User: A cysteine flanked by glycine and proline sits in a loop of this target, a DUF2470 domain-containing protein from Actinomycetes. What makes a nanobody fit there?
Target, possibly one domain of the protein: MTGRPHRTAPDDAGHPSDADPGKPLDADAGQPFDADTVHAVCRHMNADHADDSLLICRTLGGCPDATRARATGLDADGMDFAVAVAGIEVPVRIPFARRISERAEIRQEVVRMYEQACDALGVPPRSAERNSRSRPGLK
Starting nanobody: EVQLVESGGGLVQAGGSLRLFCAASGFSVSDGMFAWLRQAPGKRREWVALINALDTTYYADSVKDRFTISRDNAKNTVSLQMNSLKPEDTAIYFCARLMWGDRALWGQGTQVTVSS

The two are predicted to dock like this:
């Protein structure tokens, strides 16, 4: 698709708030998640799981000194974050263990990434903590 | 003693190349986040390149595709290859090990001057 707009009916008149003419359009062929799903997942991560995002980016994302991580997108192959370190914000991509196609698999992959981050730090994950009491703010 | 020492700066014509080196003493470069920053006369210090703990690299838009940051664990150095240099790249270049809380260990800097 040469020069055309976006993925949700992307030949389309798209919503003005969804337009991003300042970025090159990437072909998103085979992407299983529409923009509304991606936004909802990122919003949920940022509202309710920001500490998990930071832990994931500090470990799997290779940014041990990061102070913030904000989910900015995802596709079938991974999740994207904006990560703050030493006054610099950089994009960080965390690949999924495999290509996914279902919304339920997004949660499964986020849980896997969180558990892998905990393992890398030598701390028990919330679901496997000695008393099953993980971080109170995480649902 | 813990320090970073930059080298490789100098005078170069526009379109030329330089390679900067950052040598670490008293600690290993293998497990840290490192950046190159620069400060031109009358301007704020700005980051230009970063390498994270997994060797993923990031670049400021002004240097993307022209500069390459890399790590050499055997020599305990971080380097910056600068190609297609422009007069706007003239600055003192600093190597930094980034630490949480907006802290960094700095080198003394090396001057790069790009002439027309």
């Amino acid at each position: 698709m040469t020069g055309r707009p976006h993925r949700t009916a992307p030949d389309d008149a798209g919503h003005p708030s969804d337009a991003d003419p300042g970025k090159p359009l990437d072909a998103d062929a085979g992407q299983p998640f529409d923009a509304d799903t991606v936004h909802a997942v990122c919003r949920h991560m940022n509202a309710d799981h920001a500490d998990d995002s930071l832990l994931i980016c500090r470990t799997l994302g290779g940014c041990p000194d990061a102070t913030r991580a904000r989910a900015t997108g995802l596709d079938a192959d991974g999740m994207d974050f904006a990560v703050a370190v030493a006054g610099i914000e950089v994009p960080v991509r965390i690949p999924f263990a495999r290509r996914i196609s279902e919304r339920a698999e997004i949660r499964q992959e986020v849980v896997r990434m969180y558990e892998q981050a905990c393992d890398a730090l030598g701390v028990p994950p919330r679901s496997a903590e000695r008393n099953s009491r993980s971080r109170p703010g995480l649902k | 003693e813990v320090q970073l020492v930059e080298s490789g700066g100098g005078l170069v014509q526009a379109g030329g190349s330089l390679r900067l080196f950052c040598a670490a003493s008293g600690f290993s470069v293998s497990d840290g986040m490192f950046a190159w920053l620069r400060q031109a006369p009358g301007k704020r210090r700005e980051w230009v390149a970063l390498i994270n703990a997994l060797d993923t690299t990031y670049y400021a838009d002004s240097v993307k595709d022209r500069f390459t940051i890399s790590r050499d664990n055997a020599k305990n150095t971080v380097s910056l290859q600068m190609n297609s240099l422009k007069p706007e790249d003239t600055a003192i270049y600093f190597c930094a090990r980034l630490m949480w809380g907006d802290r960094a260990l700095w080198g003394q800097g090396t001057q790069v001057t790009v002439s027309s």

Advisor: All structures and outcomes here are computational predictions, plausible guesses about binding rather than measured results. Numbering runs sequentially along each chain, without an antibody scheme.

That cysteine is the target's C63, in a G62–D65 loop beside a stretch running from V85 to R93. The nanobody's M33 rests against C63, P64 and V85. In CDR2, N52 and A53 hydrogen-bond to the backbone of target G61 and G62, and Y58 to that of P91. CDR3 reaches D65 and V85–G87, while framework W47 meets I88.

User: What does G32E do in the nanobody's CDR1?

Advisor: It is expected to hurt, so the parent sequence stays. Neither residue makes a lasting contact with the target, which leaves the result unexplained. The loop may favor glycine's backbone freedom.

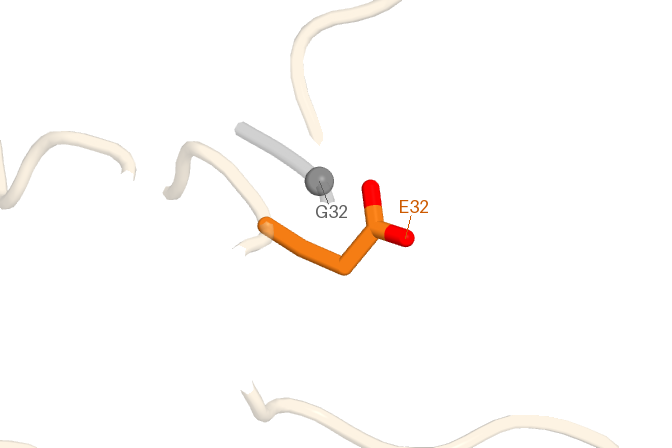
G32E, with no target residue near enough to draw; close-ups show old side chains in gray, new ones in orange and target residues in blue. Here and below, any dashes link polar atoms that lie close in one sampled model; only those that persist from model to model count as bonds in the text.

User: And L54G with Y58N in CDR2?

Advisor: This mutant is predicted to bind far worse and is dropped. In the parent sequence, L54 covers target G62, while Y58 lies against P91 and V92 and bonds to the P91 backbone. The mutant has no reliable pose. Both edits remove nonpolar surface, a plausible cause, but their effects cannot be separated.

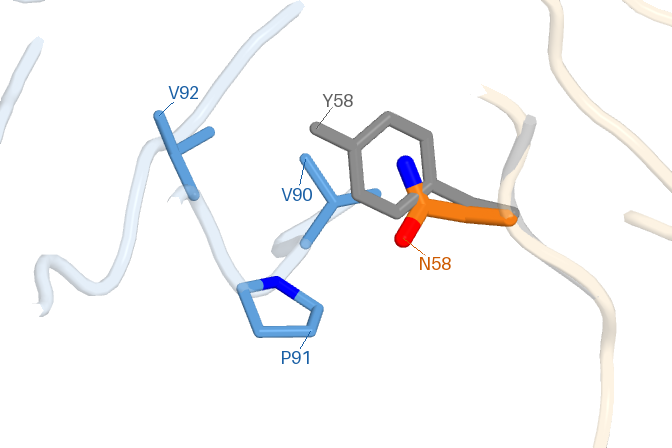
Y58N laid onto the earlier pose, beside target V90, P91 and V92.

User: What about D31G in CDR1?

Advisor: The modelled interface improves, and this mutant becomes the parent sequence. Position 31 has no steady target contact before or after. Elsewhere, the nanobody's L37 gains contact with target I88 and L50 with V90, and D102 trades a hydrogen bond to the G87 backbone for one to T67. The effect looks indirect, perhaps through a loop that settles differently.

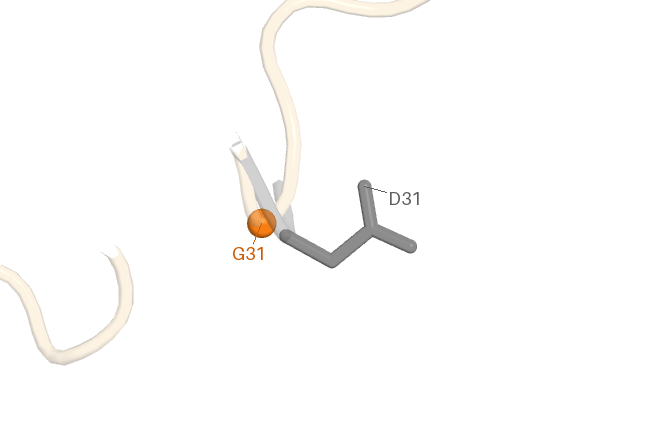
D31G, with no target residue close enough to show.

User: How do L50F and R103K fare together?

Advisor: They are expected to enhance affinity, and both are carried forward. In CDR2, L50 touches target V90, whereas F50 spans V90 and C63. Position 103 in CDR3 only grazes A86 either way.

The nanobody's M33 also gains target D65, W47 gains P91, and Y58 bonds to the R93 backbone. Meanwhile, L98 loses I88, and D102 loses hydrogen bonds to T67 and the A86 backbone. A larger ring bridging nonpolar residues of the loop and strand is an attractive explanation, though neither edit is tested alone.

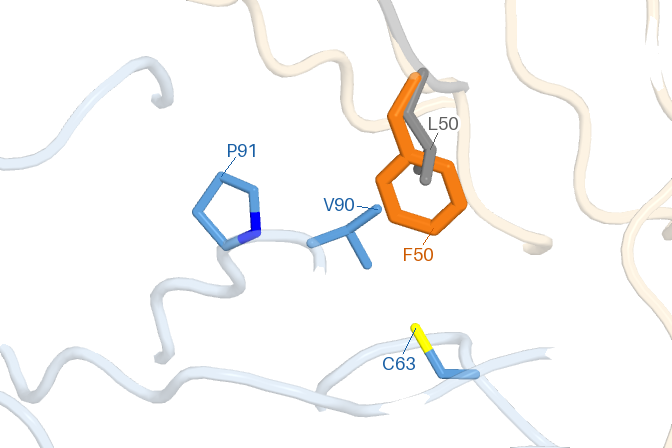
L50F, with the old binder laid onto the new pose, near target C63, V90 and P91.

User: What happens with T56Q, M99G and W100P?

Advisor: The mutant is predicted to bind better, so all three edits join the parent sequence. In CDR2, Q56 brushes target L60 and G61, where T56 has no stable contact. In CDR3, position 99 stays at the fringe of D65 and A86. W100 leans on the target's R58 and D65, while P100 only skims D65.

The nanobody's G101 gains a backbone hydrogen bond to D65, and its Y58 now lies against R93. Glycine and proline may reshape the CDR3 turn enough to outweigh the lost tryptophan, but no single edit can take the credit.

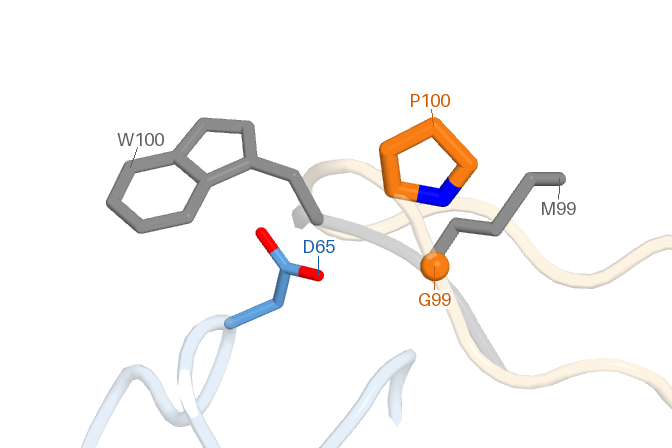
W100P and M99G, with the old binder laid onto the new pose, near target D65.

User: What does Y58F do on the nanobody?

Advisor: It is expected to reduce affinity and is not kept. Phenylalanine still covers target P91, V92 and R93, but the hydrogen bond to the R93 backbone disappears. Since the edit removes only the hydroxyl, that bond probably matters.

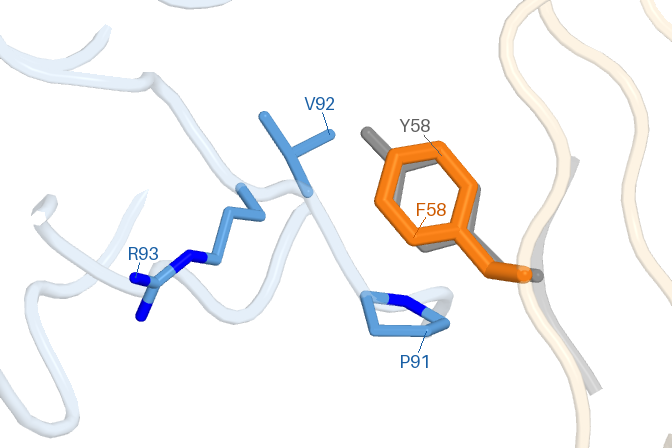
Y58F beside target P91, V92 and R93.

User: And G101N in CDR3?

Advisor: Predicted binding is about the same, and the parent sequence stands. N101 loses glycine's backbone bond to target D65 and finds no steady replacement, while neighboring D102 settles against T67. Either the bond is dispensable or the new contact offsets it.

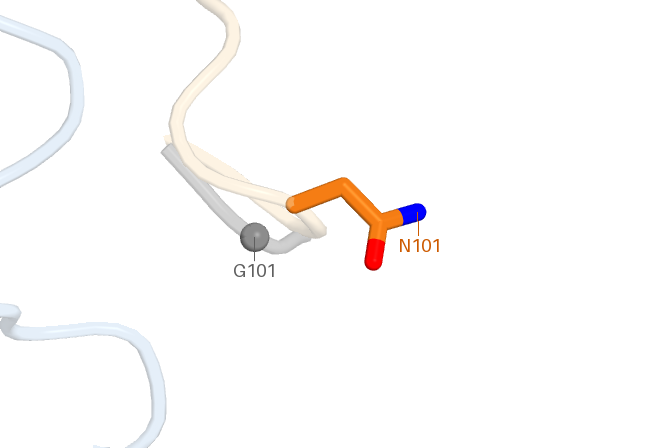
G101N, with the old binder laid onto the new pose and no target residue near enough to draw.

User: How about Q56N in CDR2?

Advisor: The modelled interface is essentially unchanged, so Q56 stays. The shorter amide gives up a faint touch on target L60 and G61, and the nanobody's D102 again meets T67. Position 56 seems peripheral.

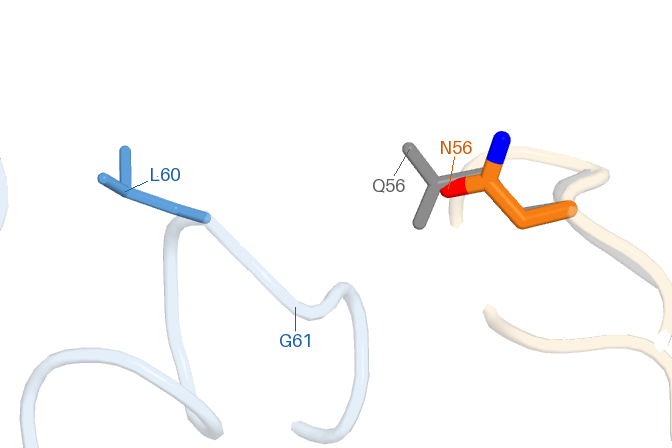
Q56N near target L60 and G61.

User: What does K103F change in CDR3?

Advisor: It is expected neither to help nor to hurt, and is left out. Lysine and phenylalanine both hardly reach target A86, which probably explains why such different chemistry matters so little.

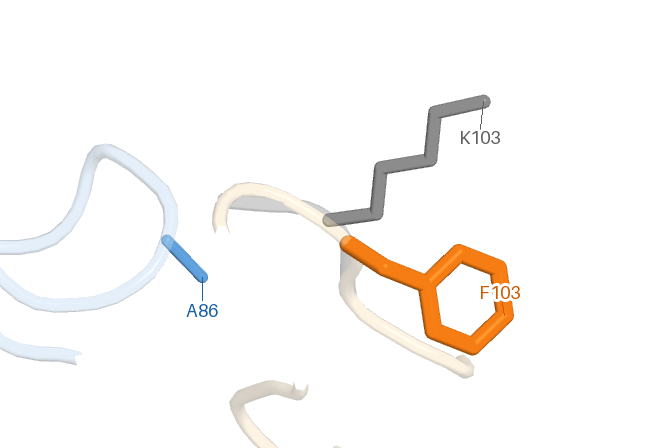
K103F near target A86.

User: What about M33L with P100H?

Advisor: The modelled interface deteriorates, and the pair is set aside. The nanobody's M33 contacts target C63, P64, D65 and V85, while L33 keeps only C63 and V85. H100, like proline, just brushes D65. The pose shifts, separating L37 from target I88 and L98 from A86, and breaking the G101 bond to D65. Leucine's shorter reach or the loss of proline's rigidity could be responsible.

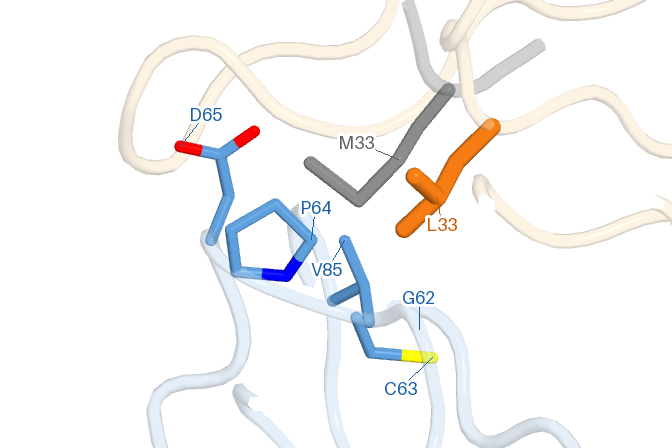
M33L beside target G62, C63, P64, D65 and V85.

User: And Y58I with G101R?

Advisor: Together they are expected to hurt badly, so the parent sequence is retained. The nanobody's I58 keeps target P91 but loses V92, R93 and the backbone bond. R101 only grazes D65, despite its opposite charge, and lacks glycine's bond. New contacts of L98 with I88 and D102 with T67 do not compensate. Because G101N is tolerated, I suspect the lost tyrosine, although arginine may add its own cost.

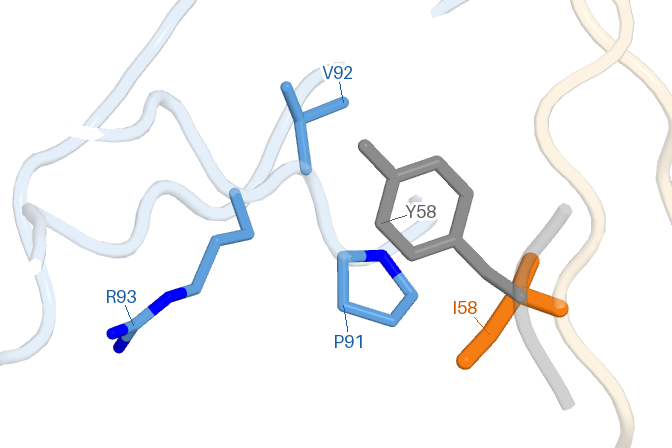
Y58I beside target P91, V92 and R93.

User: How does the combination of M33Y, L98F and D102W fare?

Advisor: A large drop in affinity is predicted, and none of the edits is kept. In the parent sequence, M33 fits against target C63–D65 and V85, L98 against V85 and A86, and D102 lightly touches T67 and A86. The mutant yields no dependable pose. Three bulky rings may overcrowd this area, but the cause cannot be assigned.

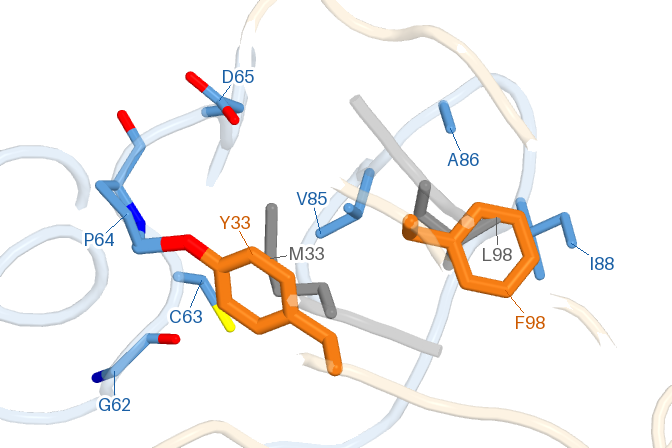
M33Y and L98F near target G62–D65, V85, A86 and I88.

User: What does Y58R do on the nanobody?

Advisor: This mutant is predicted to bind much worse and is discarded. Arginine holds only target P91, losing V92, R93 and the backbone bond. It can donate hydrogen bonds, yet lacks the aromatic ring and brings positive charge near R93. The milder loss with phenylalanine suggests that the ring provides the fit and the hydroxyl adds to it.

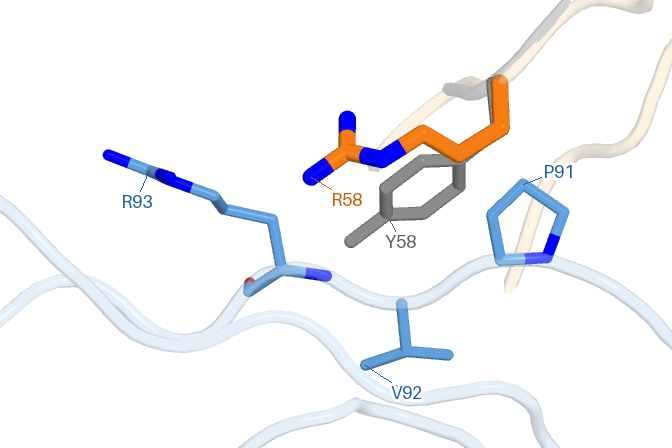
Y58R beside target P91, V92 and R93.

User: And M33L on its own?

Advisor: Expected affinity is about level, so methionine stays. The nanobody's L33 retains target C63, P64 and V85 but loses D65, and A53 slips off P64. Another medium-sized nonpolar side chain apparently serves here. That points to P100H, alone or combined with leucine, as the source of the earlier decline.

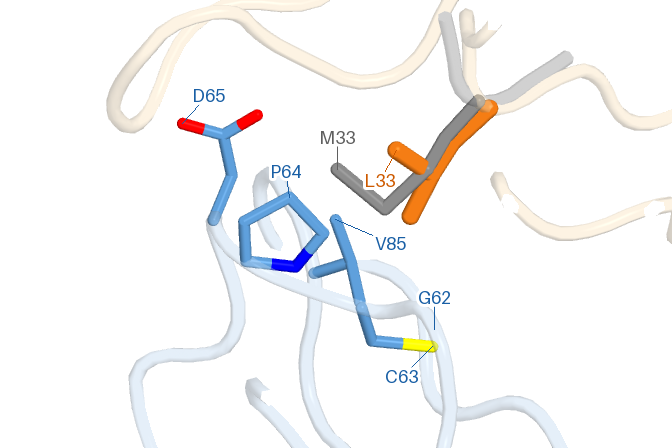
M33L near target G62–D65 and V85.

User: What about F50E, Y58F and L98T together?

Advisor: The modelled interface deteriorates sharply, and the parent sequence remains. No trustworthy pose is found to replace the contacts of the nanobody's F50 with target C63 and V90, Y58 with P91–R93, and L98 with V85 and A86. Y58F is already unfavorable alone. Adding a charge and a small polar residue opposite nonpolar surfaces probably compounds the loss.

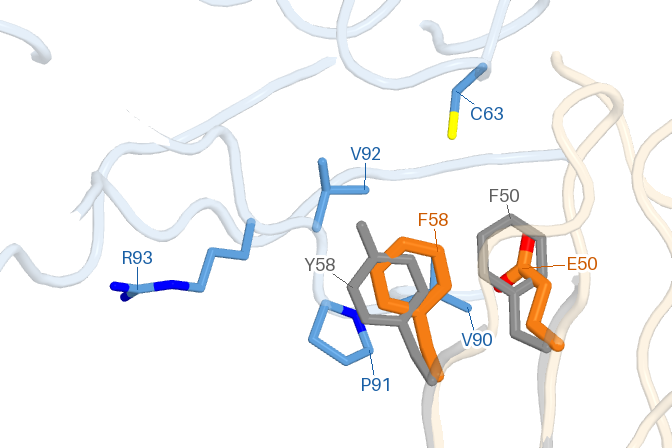
Y58F and F50E laid onto the earlier pose, near target C63 and V90–R93.

User: Which design comes out best, and what does this target want?

Advisor: The best carries D31G, L50F, T56Q, M99G, W100P and R103K. It is predicted to bind far better than the start, with a confidently modelled interface.
Its sequence: EVQLVESGGGLVQAGGSLRLFCAASGFSVSGGMFAWLRQAPGKRREWVAFINALDQTYYADSVKDRFTISRDNAKNTVSLQMNSLKPEDTAIYFCARLGPGDKALWGQGTQVTVSS

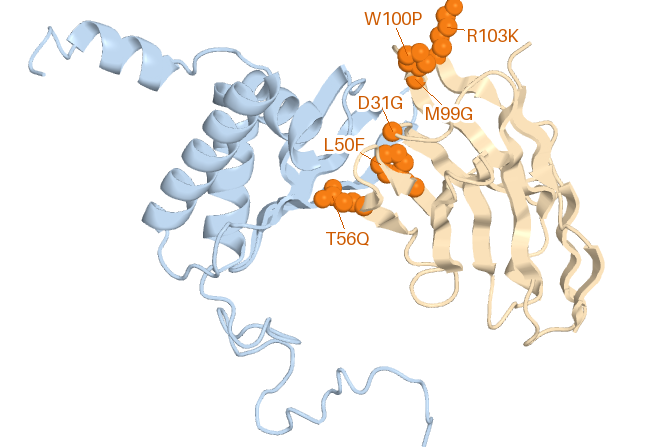
The final complex, with the target in pale blue, the binder in pale orange and side chains that differ from the start as orange spheres.

The predictions most clearly favor tyrosine at binder position 58, with its ring along target P91–R93 and its hydroxyl available to the R93 backbone. They also favor nonpolar coverage: F50 across C63 and V90, methionine or leucine at 33 against C63, P64 and V85, and L98 against V85 and A86. The binder's N52 and A53 bond to the G61–G62 backbone, L54 covers G62, and framework L37, W47 and W106 cover I88 and P91, though none is tested individually.

Away from the main contacts, glycine is favored at binder positions 31 and 32, and the G99–P100 turn belongs to a favorable combination. Positions 56, 101 and 103 tolerate some change. The predictions argue against replacing Y58, crowding positions 33, 98 and 102 with rings all at once, or making the nonpolar contacts polar, although the last two warnings rest on combined edits.